Client: What surface does this nanobody cover on its target, a Veillonella PTS EIIA type-2 domain-containing protein?

Target: MKITDLLKPQSILLNASPTNKADAIYTLGDLMDKGGNLSDKAEYLEAVFAREESGSTGLGDGIATPHAKSAGVKEAGLAAMVVPNGVDFEALDGQPSRLFFMIAAPEGAAIM

Starting nanobody: EVQLVESGGGLVQAGGSLRLSCVASGIDLSNNLMAWYRQPPGNERDWVATILRKTTFSADSVKGRFTVSRDNAKNTLYLQMNSLEPEDTATYYCWDQNNKIWGQGTLVTVSS

Computed backbone of the complex, before any changes:
């Protein structure tokens, strides 16, 4: 599997303006769905929100990696989003997040 | 035809509790991404909490004090607000992410 099979052009947004953490996750979910990777978008997003509630995926230095394994994912995939002005993603270093990679995996996948 | 109508706002003393309701008509909210936002006087609208199916996600500022829930039989979204502080004073809005619809808002005033 090539990286270009995981991150499709329709799942990339280079100039996004989400206004809060939940909006950022919503926007990435829509991008993921455009890639055709989801069989149930609501089920996948529910898993992402649940994972994020247990601890922020804002890694610091402006980078965040929201992710989940879910039965709502039919094929592993990536979505990418650039937020030039930053959005508060509750990163551990307290800095706004600007570069987002969302990762979706089917249940039982080894890549998460 | 599609409406979200909030109720339950009012004047409450600091430390008190309120339960807000948002009744949906013209749509079935049971599988939608539903949220509460609030707009403090003279400020922008801030995200408060999100529910998708049974998973909830809340802003750090209200975590542990506010609980979002849903009664699908009544097509109603709730926000239970405990340990209210004067800083919680705002107009509270119900939001349907799937349909991009706001309610009219309900005012909560927390006095010291």
């Amino acid at each position: 599997m090539k990286i270009t099979d995981l991150l499709k052009p329709q799942s990339i947004l280079l100039n996004a303006s989400p206004t809060n953490k939940a909006d950022a996750i919503y926007t990435l979910g829509d991008l993921m769905d455009k890639g055709g990777n989801l069989s149930d978008k609501a089920e996948y997003l529910e898993a992402v929100f649940a994972r994020e509630e247990s601890g922020s995926t804002g890694l610091g230095d402006g980078i965040a990696t929201p992710h989940a394994k879910s039965a709502g994912v039919k094929e592993a995939g990536l979505a990418a989003m650039v937020v030039p002005n930053g959005v508060d993603f509750e990163a551990l270093d307290g800095q706004p997040s600007r570069l987002f990679f969302m990762i979706a995996a089917p249940e039982g996948a080894a890549i998460m | 035809e599609v409406q979200l109508v909030e109720s339950g706002g009012g004047l409450v003393q600091a430390g008190g509790s309120l339960r807000l309701s948002c009744v949906a008509s013209g749509i079935d909210l049971s599988n939608n991404l539903m949220a509460w936002y609030r707009q403090p006087p003279g400020n922008e609208r801030d995200w408060v909490a999100t529910i998708l199916r049974k998973t909830t996600f809340s802003a750090d500022s209200v975590k542990g004090r506010f609980t979002v829930s849903r009664d699908n039989a009544k097509n109603t979204l709730y926000l239970q607000m405990n340990s209210l502080e004067p800083e919680d004073t705002a107009t509270y809005y119900c939001w349907d992410q799937n349909n991009k619809i706001w309610g009219q808002g309900t005012l909560v005033t927390v006095s010291s």

Consultant: Mainly two helical stretches, where the target's Y26 and F49 lie among acidic residues such as E46 and E53. All structures and binding outcomes here are computed, not measured. Numbering is sequential along each chain, not an antibody scheme. Replacements are always in the binder, and the residues they contact are the target's.

Client: The first trial pairs Q97->K and N98->E in CDR3. Q97 rests against Y26, while N98 has no steady partner. Does binding survive intact?

Consultant: Yes, and it is predicted to improve, so this becomes the parent sequence. K97 stays on Y26 and E98 finds no steady partner. Elsewhere, binder T50 gains F49, binder F57 gains I25, and binder S58's backbone hydrogen-bonds to E53, though binder L52 loses L45. Neither replacement can be credited alone.

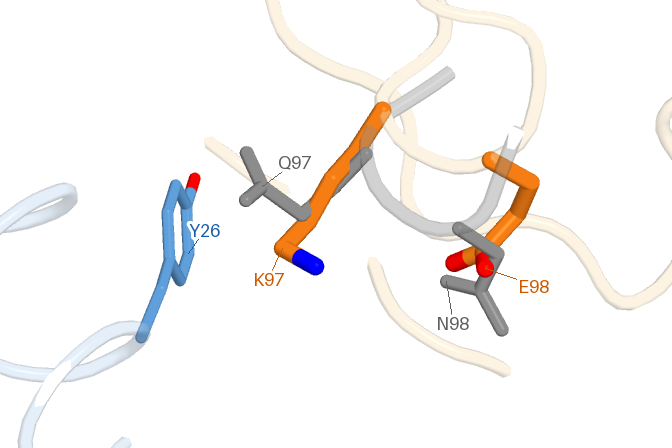
Q97->K and N98->E near Y26, with old side chains gray, new ones orange and target residues blue. Dashes in these pictures mark polar contacts in a single prediction; the description keeps to bonds found in a majority of the models.

Client: L33 in CDR1 lies against Y26 and F49. How would you describe the impact of L33->V?

Consultant: Strongly negative, most likely. No reliable binding arrangement emerges. Valine is shorter and probably cannot reach both aromatic rings.

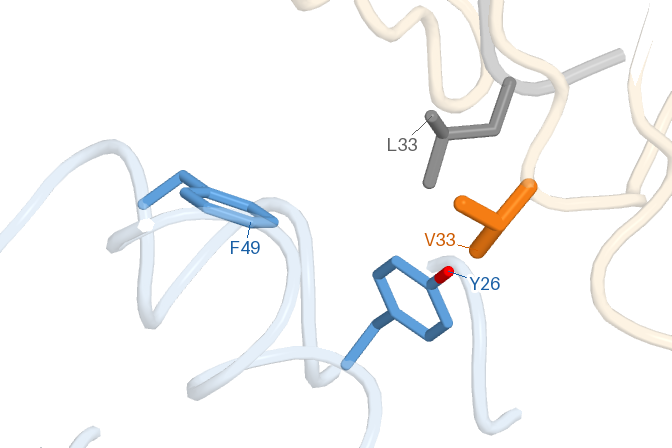
L33->V beside Y26 and F49.

Client: Next come L52->F and F57->M in CDR2, with K97->Q. L52 touches A42, E46 and F49; F57 touches K21, A22, I25, F49, E52 and E53; K97 touches Y26. Is this an upgrade?

Consultant: Yes, a predicted upgrade, and the new parent sequence. The binder shifts. F52 adds Y26 and L45, M57 keeps K21, A22 and F49, and Q97 adds a hydrogen bond to D23. Framework Y37 also hydrogen-bonds to the target's T19. The phenylalanine may fill the hydrophobic patch better, but its contribution isn't isolated.

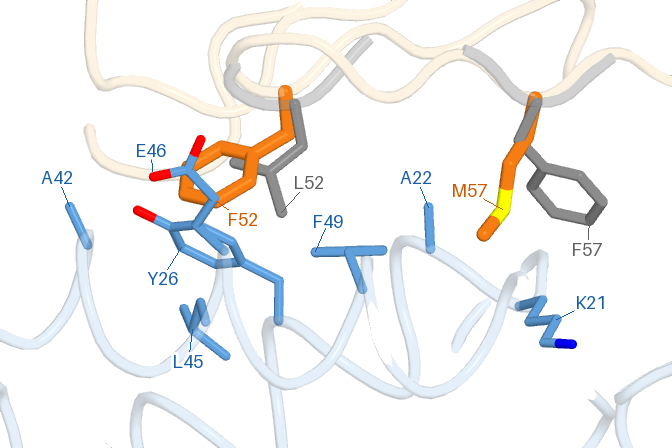
L52->F and F57->M near A22, Y26, L45 and F49, with the old binder laid onto the new pose.

Client: K54 grazes E46, T55 contacts F49 and hydrogen-bonds to E53, and Q97 engages D23 and Y26. Does binding withstand K54->N, T55->F and Q97->V?

Consultant: No, it is predicted to weaken sharply, with no convincing placement. Phenylalanine and valine cannot make those side-chain hydrogen bonds, which may explain it.

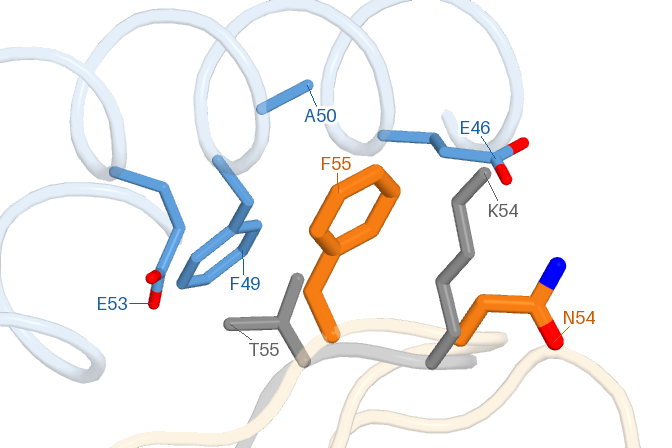
K54->N and T55->F near E46, F49 and E53.

Client: What impact does T55->I have alone, given threonine's contacts with F49 and E53?

Consultant: Very negative, most likely. Isoleucine touches F49 and A50 but loses the E53 hydrogen bond, suggesting that hydrophobic contact cannot substitute for a polar partner here.

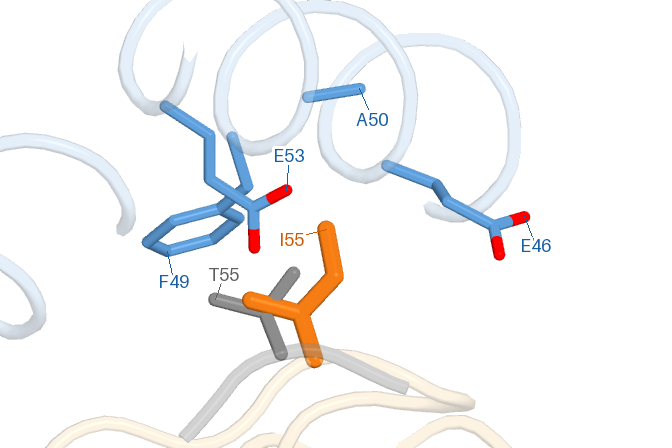
T55->I beside F49, A50 and E53.

Client: Is T55->H, at that same spot by F49 and E53, an upgrade?

Consultant: Yes, the predictions favor it, and it enters the parent sequence. Histidine keeps the E53 hydrogen bond while lying against E46, F49 and A50, and binder R53 gains a salt bridge to E43. A polar ring apparently supplies both packing and bonding.

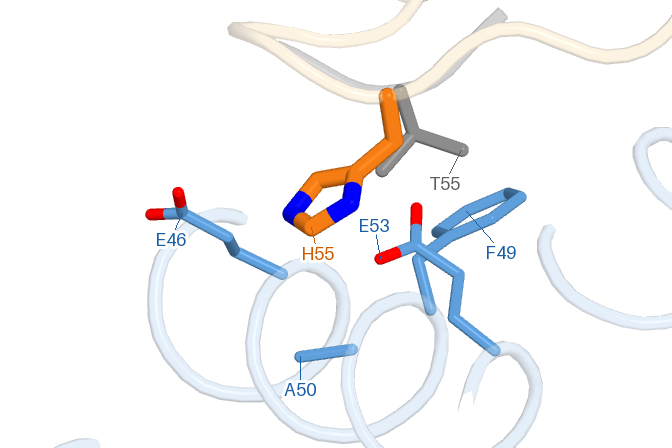
T55->H among E46, F49, A50 and E53.

Client: F52 sits against A42, L45, E46 and F49. Does binding survive F52->W?

Consultant: No, a steep drop is expected. Tryptophan touches the same residues, but binder R53 loses A42 and its E43 salt bridge, and binder E98 loses a salt bridge it has by now formed with K41. The larger ring may push its neighbors out of position.

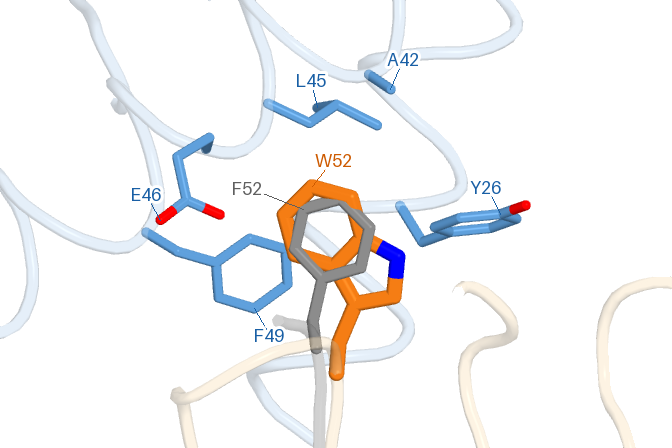
F52->W against A42, L45, E46 and F49.

Client: L33 now touches A22, Y26 and F49, while R53 contacts A42 and forms salt bridges with E43 and E46. What is the impact of L33->N with R53->V?

Consultant: Severely negative, most likely, with no dependable pose. Putting an amide on a hydrophobic patch or removing the charge facing two glutamates could each be responsible.

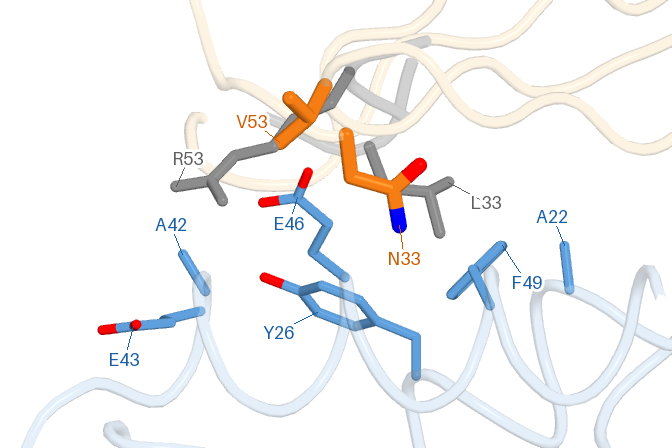
L33->N and R53->V near Y26, E43, E46 and F49.

Client: Are F52->K, K54->Y and H55->I an upgrade together? F52 covers the L45 and F49 patch, K54 brushes E46, and H55 bonds to E53.

Consultant: No, a large predicted downgrade, without a settled complex. Lysine probably suits that patch poorly, and isoleucine again removes the partner for E53.

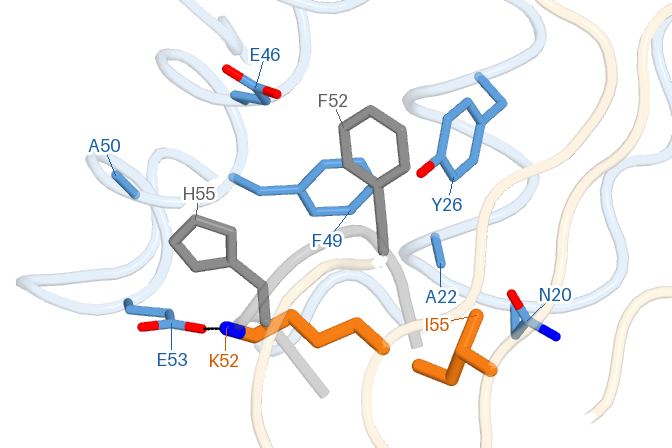
F52->K and H55->I near Y26, E46, F49 and E53.

Client: Does binding hold with L33->T, where leucine meets A22, Y26 and F49?

Consultant: No, it falls heavily in the prediction, and the binder finds no clear position. Threonine, short like valine and more polar, probably leaves the patch poorly covered.

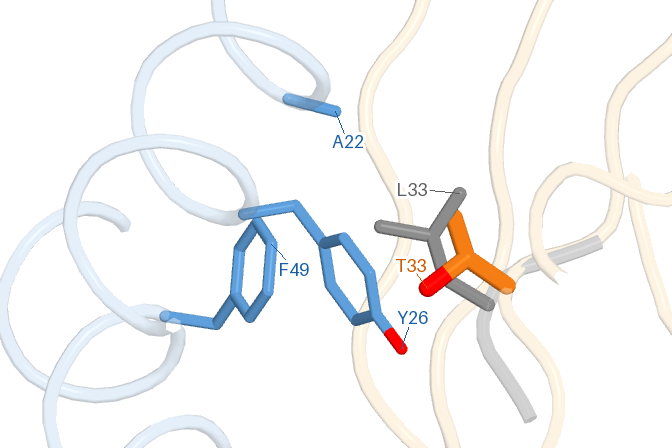
L33->T beside A22, Y26 and F49.

Client: N32 in CDR1 has no lasting contact, and H55 engages E46, F49, A50 and E53. How would you describe N32->D with H55->I?

Consultant: Strongly negative, most likely, and no credible pose results. Isoleucine's earlier showing makes it the suspect, though aspartate near an acidic surface could contribute.

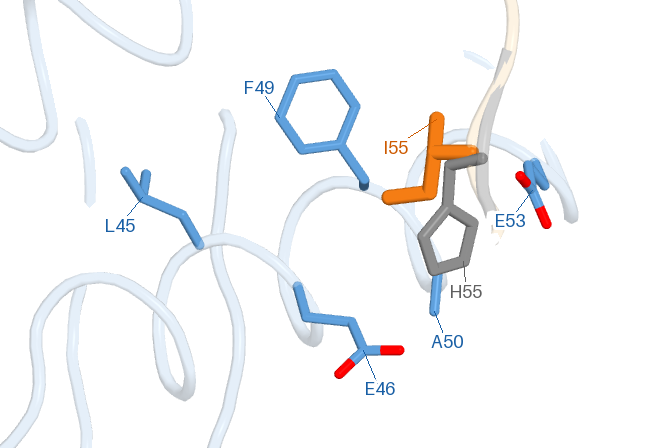
H55->I near F49 and E53, with the variant laid onto the earlier design's pose.

Client: M57 touches K21, A22 and F49. Is M57->Y an upgrade?

Consultant: No, it's a predicted sideways move, so the parent sequence keeps methionine. Tyrosine retains A22 and F49 and exchanges K21 for a hydrogen bond to E53. The gains and losses may simply cancel.

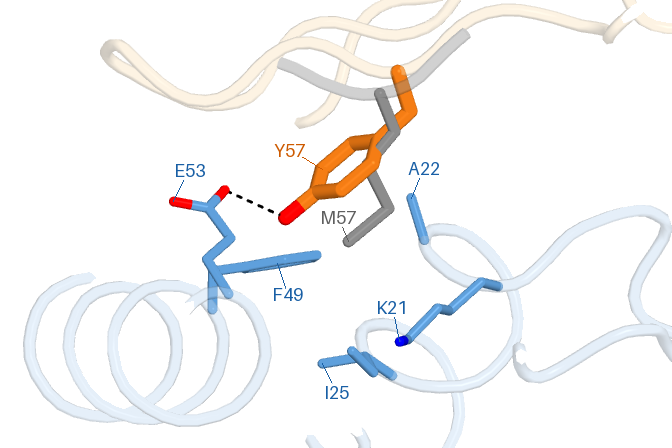
M57->Y near K21, A22, F49 and E53.

Client: Does binding survive F52->W, R53->Y and E98->D? F52 contacts L45 and F49, and R53 pairs with E43 and E46. E98, near the like-charged D30, bonds to Y26 and K41.

Consultant: No, it is expected to weaken greatly, with no trustworthy arrangement. Tryptophan already fares badly alone, tyrosine lacks arginine's charge, and aspartate may be too short.

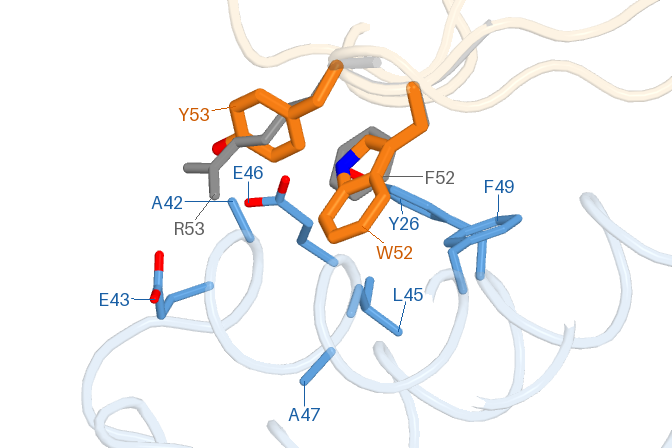
F52->W and R53->Y near E43, L45, E46 and F49, with the variant laid onto the earlier design's pose.

Client: What about L33->Y, T50->Y and R53->K? L33 and T50 both touch A22, and R53 faces E43 and E46.

Consultant: Very negative, most likely, with no well-defined complex. Lysine preserves the charge, so crowding by two tyrosines is plausible, though untested separately.

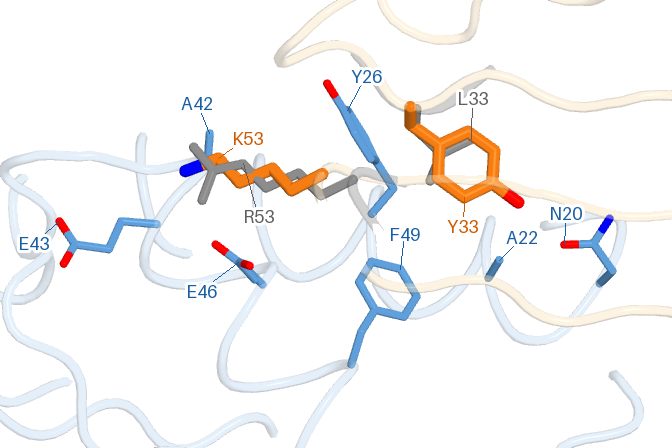
L33->Y and R53->K near A22, Y26, E43 and E46.

Client: L33 lies on Y26 and F49, H55 bonds to E53, and E98 pairs with K41. Are L33->I, H55->I and E98->R an upgrade?

Consultant: No, a major computed downgrade. The binder moves: I33 meets the target's T57 and L59, I55 meets L59, and R98 skims S54. Losing polar anchors and reversing the charge facing K41 may dislodge it.

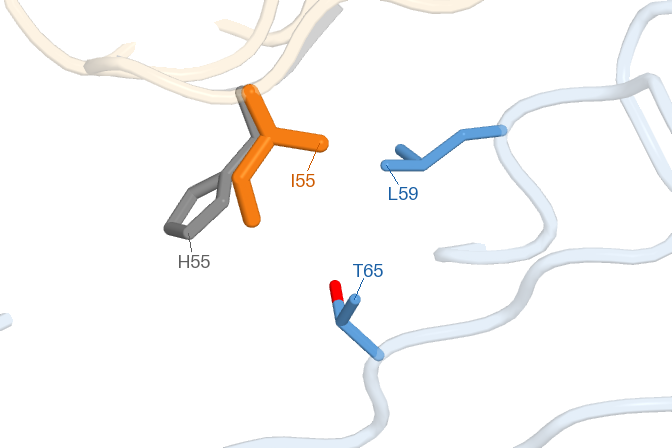
H55->I near the target's L59 and T65, with the old binder laid onto the new pose.

Client: Does binding survive L33->I with H55->K, given leucine's contacts with A22, Y26 and F49, and histidine's with F49 and E53?

Consultant: No, it is predicted to weaken drastically, leaving no reliable pose. Lysine could pair with E53 but lacks a flat ring, and isoleucine's earlier branch point may fit poorly.

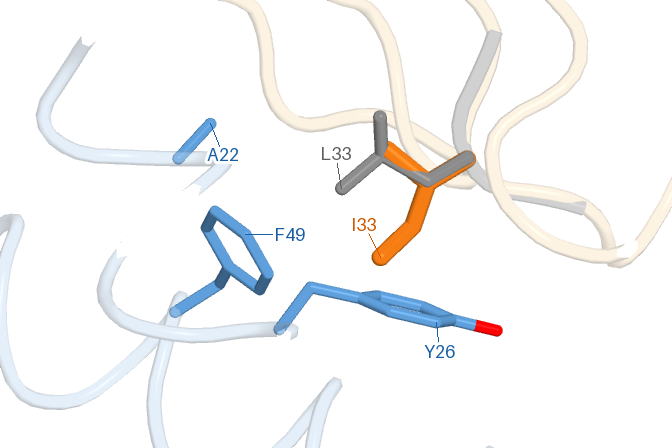
L33->I near A22, Y26 and F49, with the variant laid onto the earlier design's pose.

Client: Which design is best overall?

Consultant: The parent sequence carrying L52->F, T55->H, F57->M and N98->E. It is predicted to bind far better than the start, with a confidently modelled interface.

Final nanobody: EVQLVESGGGLVQAGGSLRLSCVASGIDLSNNLMAWYRQPPGNERDWVATIFRKHTMSADSVKGRFTVSRDNAKNTLYLQMNSLEPEDTATYYCWDQENKIWGQGTLVTVSS

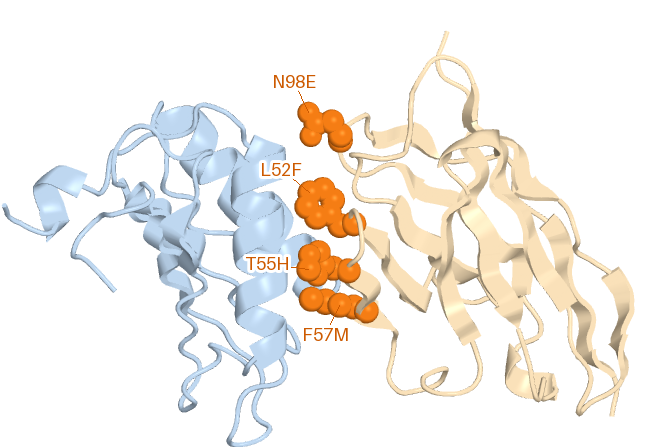
The whole final complex, with the target pale blue, the binder pale orange and side chains differing from the start as orange spheres.

Client: So what does this target want?

Consultant: The predictions favor well-fitted hydrophobic side chains over the target's A22, Y26, L45 and F49: leucine at binder position 33, phenylalanine at 52, and methionine or tyrosine at 57. Around them, histidine at 55 packs while bonding to E53. The favored design also has R53 facing E43 and E46, Q97 bonding to D23, and E98 engaging Y26 and K41, although none of these three is tested alone. The predictions argue against shortening binder L33, enlarging F52 to tryptophan, or putting a purely hydrophobic side chain at 55.